# Side-chain replacements in a nanobody designed against VapC

The target was the bacterial ribonuclease VapC: MLVIDASALVLAVVDTTSRGAAVRQQLLSGVAAPHLVDAECGQALRGLVHRGVLPADRAATSLAAARDLVVQRYPVAPLQSRAWELRDNLSFYNATYVALAEVLDARLLTADRRLATAPGPECPIDLA

The starting nanobody, numbered sequentially along its chain, was: EVQLVESGGGLVQAGGSLRLSCVASGITISGLLMAWYRQPPGNERDWVATIIVYLGQYADSVKGRFTVSRDNAKNTLYLQMNSLEPEDTATYYCWDNKHQIWGQGTLVTVSS

Co-folded model of the target and the binder:
Amino acid sequence: MLVIDASALVLAVVDTTSRGAAVRQQLLSGVAAPHLVDAECGQALRGLVHRGVLPADRAATSLAAARDLVVQRYPVAPLQSRAWELRDNLSFYNATYVALAEVLDARLLTADRRLATAPGPECPIDLA
Amino acid sequence: EVQLVESGGGLVQAGGSLRLSCVASGITISGLLMAWYRQPPGNERDWVATIIVYLGQYADSVKGRFTVSRDNAKNTLYLQMNSLEPEDTATYYCWDNKHQIWGQGTLVTVSS
């Protein structure tokens, strides 16, 4: 099982380069995420529209696709204690994804280099 | 019940073309991450092409010759295969990522 964060998920639905292609290949085995991923994806795609990177209709289609890429979602509340332990090295949002990957004994896929190199996580982290 | 059914395979001479179809039932495939794979006789199943939304990508061995597309009105995924070579001989499978399911496959045989 692979856990994905919003940064990598957005690449999967938007990025036309080999980077996005590589992410999409990894998602064919199915991915999990905390429920918060949907809001984070929405915020990220909204940002792309506001910066003129992506037309609004394309962003709406991409958001629906991102929703459908995640095959299993998990509540955040049970992850809170472990995420709190990681707070000094990771944002709480990033720590939530790490906590899920640790609980599932899974890898975490991210496009965030700082998350990929941060001390504290006990799960493998792959940089997209 | 979610089902994928491939069709359009057959015997074709090298240089020819075929269009494979993957008809989905029990789901709407619009926008989904879907893929075509192929399994040559006696070999492992190999990735051929992937589509999500409007984004298609292809294995190096088929780039420029194959095109993946989707018709939302017919709830059907297509693989247009041009300039077929004997090495393209395989059973072709459709994959739906959201539901983690395969179709049953359609055999393509490319003769010299």

All structures and changes in binding described here were computed, not measured.

## CDR1 and CDR2 against the target's helices

The first mutant, Q57E in the binder's CDR2, was predicted to stabilize the complex and became the incumbent. Q57 had hydrogen-bonded to target R24, Q25 and the backbone of A21. Glutamate still lay against A21 but traded those bonds for a salt bridge with R24, suggesting that this arginine favored a charged partner.

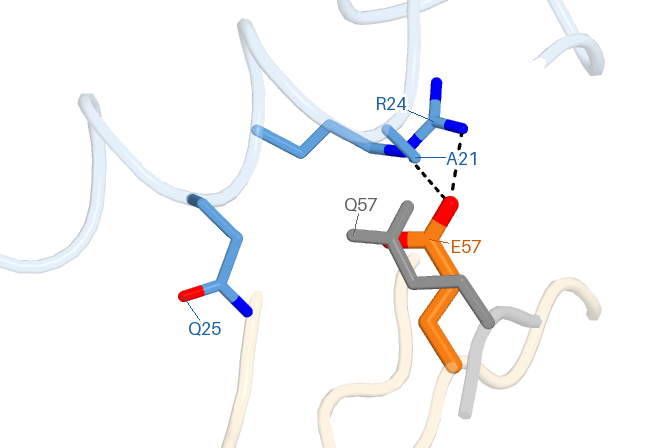
Q57E beside target A21, R24 and Q25, with the old side chain gray, the new one orange and target residues blue. Each close-up shows one of several predicted models, with close polar atoms joined by dashes; the text follows the consensus of the predictions, so the two can differ.

L33R/N97T, in CDR1 and CDR3, greatly reduced predicted binding. Binder L33 had rested on target L28 and L69, while N97 had touched L28 and hydrogen-bonded to the L27 backbone. The mutant could not be docked reliably. A charge among leucines was a plausible cause, although neither replacement was tested alone.

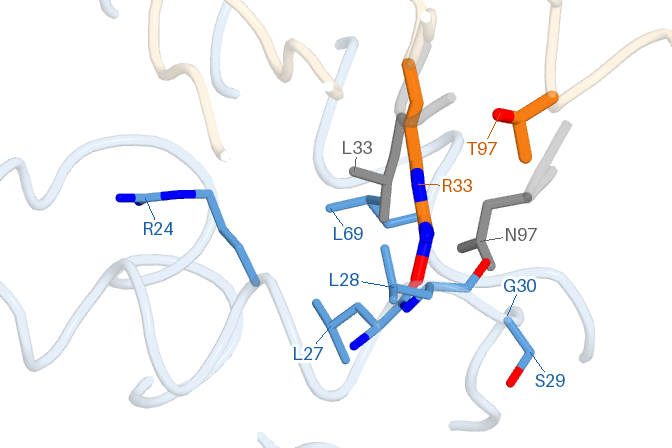
L33R/N97T near target R24, L27, L28, S29, G30 and L69.

L33V alone was predicted to be very harmful. The pose shifted, and valine lost target L28, lying against A65, D68 and L69 with a backbone hydrogen bond to D68. Binder L32 also left target D68. Valine was probably too short to reach across the target's leucines.

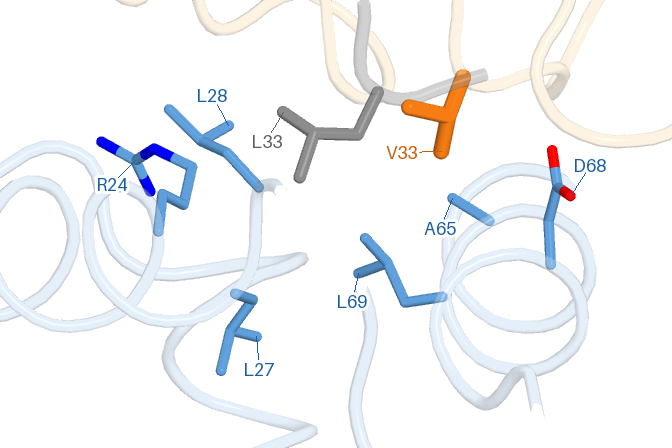
L33V with target R24, L27, L28, A65, D68 and L69.

L32R/E57R was predicted to destabilize the complex severely, and no trustworthy pose emerged. It removed both the CDR1 leucine resting on target D68 and the glutamate paired with target R24. Repulsion between arginines may have outweighed any attraction to D68.

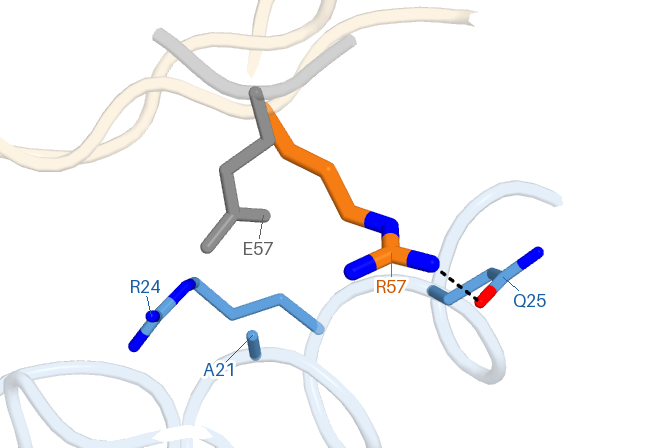
E57R near target A21, R24 and Q25.

With G31L/I52L/Y54D, predicted binding improved, and this mutant became the incumbent. In CDR1, leucine covered target A64 and A65, where glycine had only grazed A65. In CDR2, L52 kept target L69 and exchanged A65 for V13 and R24, while D54 turned a hydrogen bond with target R58 into a salt bridge. Binder W95 lost its bond to the target's L28 backbone. Added nonpolar burial and charge pairing could both have contributed.

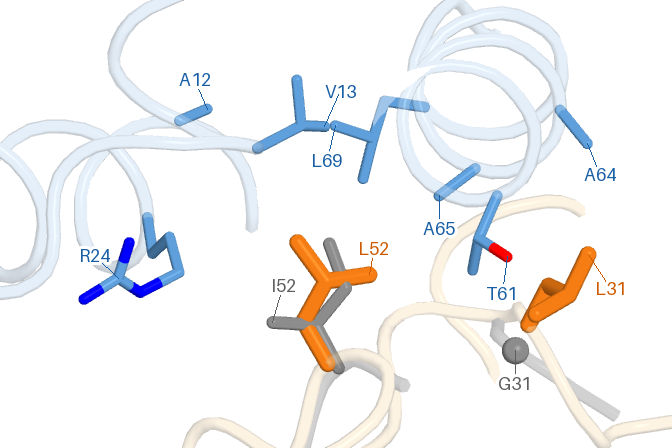
I52L and G31L among target A12, V13, R24, T61, A64, A65 and L69.

The single replacement L52D was predicted to be highly harmful. Aspartate stayed against target R24 without forming a salt bridge and lost V13 and L69. Despite the nearby positive charge, this site appeared to need a hydrophobic side chain.

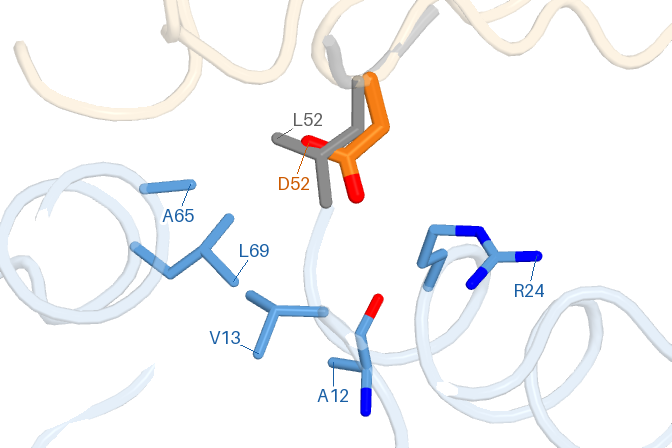
L52D among target A12, V13, R24, A65 and L69.

Predicted binding was also sharply reduced by L52K/E57R/N97D, which gave no dependable pose. Positive charges replaced the binder's leucine and glutamate around target R24, probably inviting repulsion. Aspartate, meanwhile, lacked the side-chain donor with which N97 could bond to the target's L27 backbone.

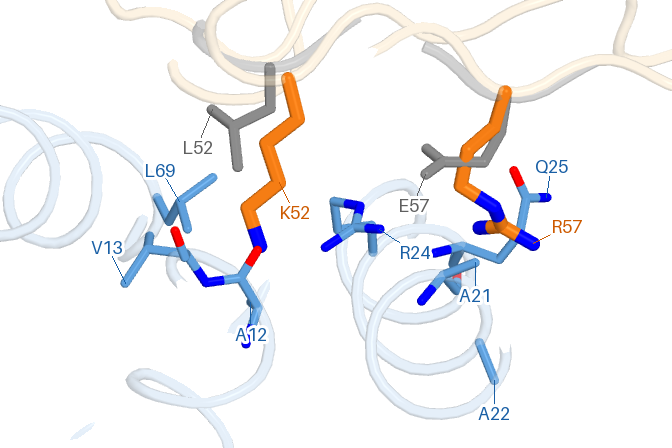
L52K and E57R, overlaid on the incumbent's pose, with target A12, V13, A21, A22, R24, Q25 and L69.

## Around target L28 and R58

T50M/Q100L, in CDR2 and CDR3, was predicted to be harmful. Methionine settled against target R24, Q25 and L28, where threonine had made only glancing contact, and L100 touched target V71 as glutamine had. However, binder L31 lost target A64 and A65, so the added bulk may have cost packing elsewhere.

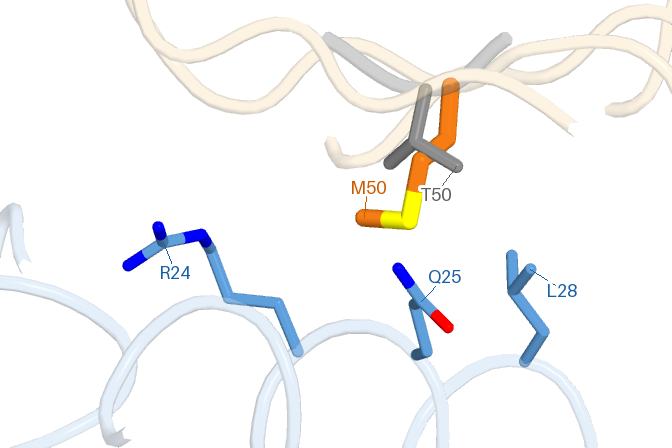
T50M beside target R24, Q25 and L28.

D54E left predicted binding essentially unchanged, and the incumbent was kept. The longer acid lost the salt bridge with target R58 and found no stable partner. That bridge therefore seemed to contribute little, as often happens with solvent-exposed ion pairs.

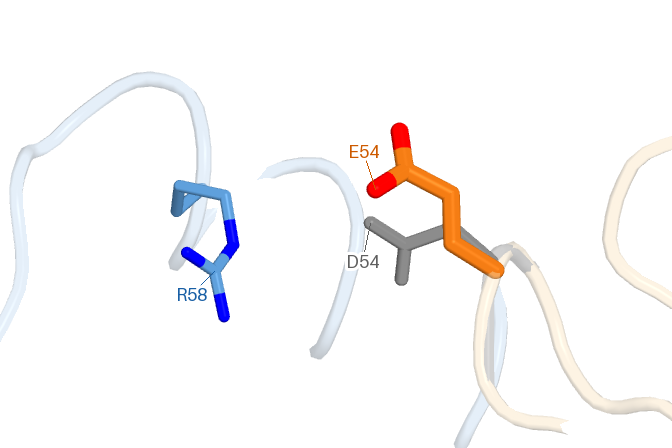
D54E beside target R58.

The mutant L33G/D54E/N97R was predicted to destabilize the complex greatly and could not be placed with confidence. Because D54E alone had been tolerated, the likelier causes were removing the side chain that covered target L27, L28 and L69, and putting a bulky arginine where asparagine had bonded to the L27 backbone.

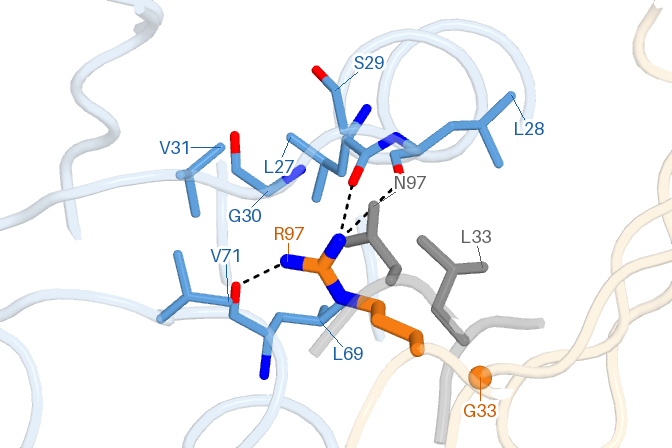
N97R and L33G near target L27, L28, S29, G30, V31, L69 and V71.

L33F was predicted to be harmless but offered no gain, so leucine stayed. Phenylalanine covered the same target residues, L27, L28 and L69. Binder W47 and T50 gained contact with target L28, and N97 moved its hydrogen bond from the backbone of target L27 to that of L69. The patch apparently accepted a larger hydrophobic group much more readily than a smaller one.

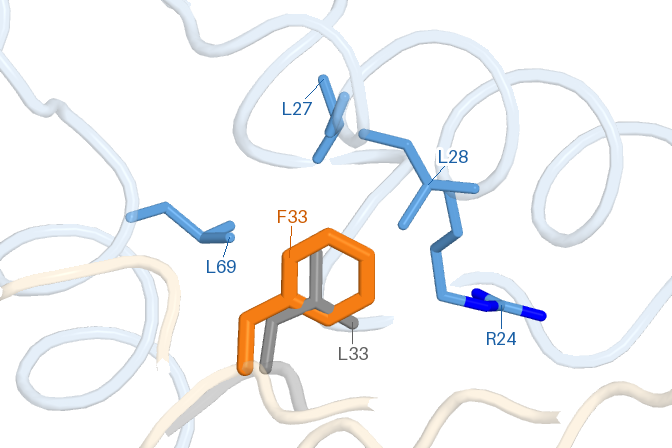
L33F against target R24, L27, L28 and L69.

## CDR2 and its neighbors across the binding face

For V53Q/E57Q/N97D, predicted binding was greatly reduced. In CDR2, Q53 lay against target A65 instead of T61, and Q57 swapped the R24 salt bridge for its original hydrogen bonds. D97 lost the bond to the target's L27 backbone and only brushed that region. Reversing Q57E probably cost something, and a carboxylate would be a poor match for backbone carbonyls.

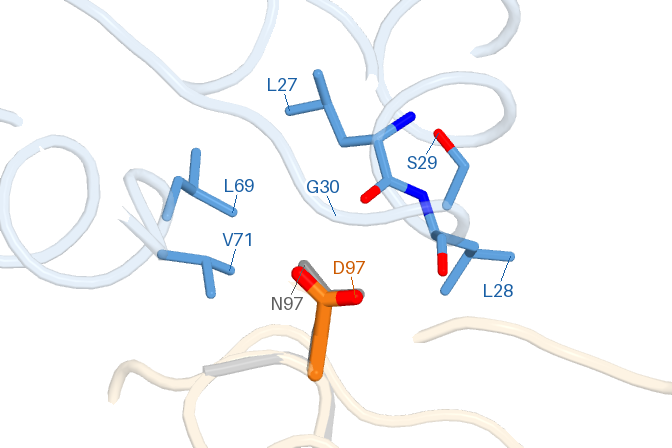
N97D near target L27, L28, S29, G30, L69 and V71.

E57D was predicted to be harmless, with no advantage over the incumbent, and was not retained. Aspartate preserved the contact with target A21 and the salt bridge with R24, although binder Q100 lost target V71. Charge seemed to matter more than length at position 57.

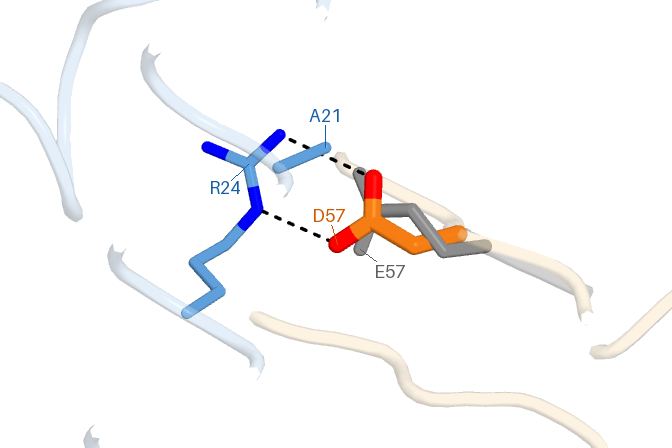
E57D beside target A21 and R24.

A large reduction in predicted binding followed L33Q/L52I/E57Q. Polar Q33 kept target L69 but lost L27 and L28, I52 no longer reached target V13, and Q57 offered R24 a hydrogen bond in place of a salt bridge. Hydrophobic packing and charge pairing were weakened together, so their shares could not be separated.

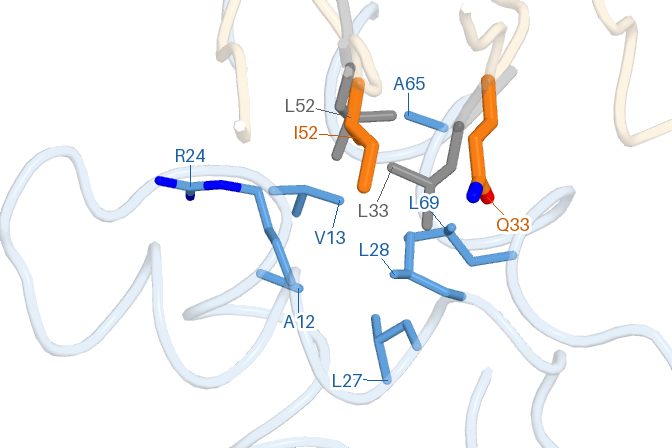
L52I and L33Q with target A12, V13, R24, L27, L28, A65 and L69.

V53L/G56T, both in CDR2, was predicted to be helpful and became the incumbent. Leucine rested on target A65, whereas valine had touched T61, and binder L55 gained contact with target T16. Like the glycine it replaced, T56 had no lasting target contact. Better nonpolar packing or a stiffer loop might explain the gain, but the contacts did not settle which.

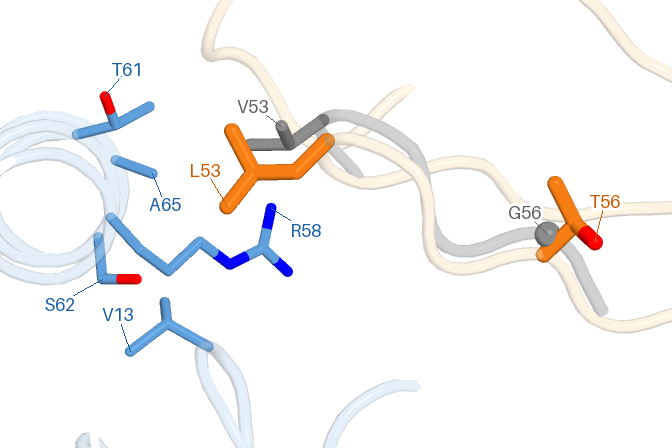
V53L and G56T near target V13, R58, T61, S62 and A65.

E57Q/N97G was predicted to destabilize the complex strongly. Neutral hydrogen bonds again replaced the salt bridge with target R24. Glycine gave up both the bond to the target's L27 backbone and the contact with L28, merely skimming V71. New contacts from binder W47 and W95 to target L28 evidently did not compensate.

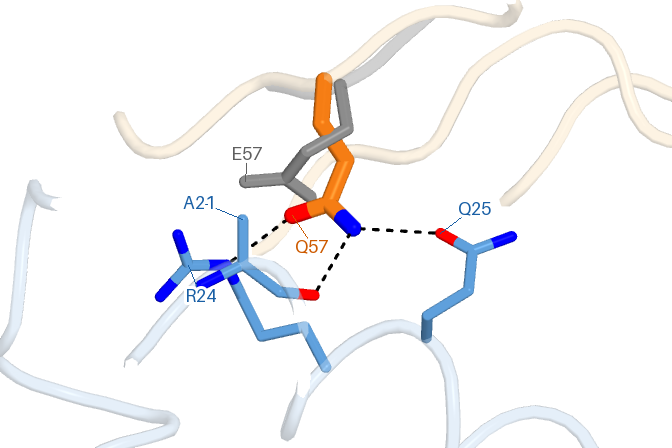
E57Q beside target A21, R24 and Q25.

## The interface as a whole

The best design carried G31L/I52L/V53L/Y54D/G56T/Q57E. Its interface was modelled with confidence, and its predicted binding was greatly improved over the start.

Its sequence was: EVQLVESGGGLVQAGGSLRLSCVASGITISLLLMAWYRQPPGNERDWVATILLDLTEYADSVKGRFTVSRDNAKNTLYLQMNSLEPEDTATYYCWDNKHQIWGQGTLVTVSS

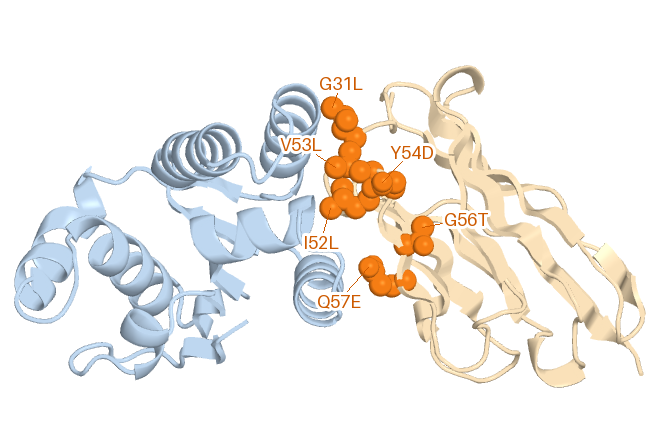
The final complex, with the target pale blue, the binder pale orange and side chains that differ from the start as orange spheres.

The predictions favored a hydrophobic center flanked by polar contacts. Binder position 33 needed a large nonpolar side chain, leucine or phenylalanine, over target L27, L28 and L69. Position 52 was best served by leucine reaching target V13 and L69, and position 57 by either acid paired with target R24. Leucines at 31 and 53, near target A65, and asparagine at 97, bonded to the target's backbone, were also favored, though they were only tested alongside other replacements. The salt bridge from position 54 to target R58 appeared dispensable. Binder L32 and K98 met target D68, but their individual contributions were not tested.

The predictions argued against a small side chain at 33, an acid at 52 and a neutral amide at 57. On the weaker evidence of combined replacements, they also disfavored polar groups at 33, positive charges facing target R24, extra bulk at 50 and any of the substitutes tried for N97.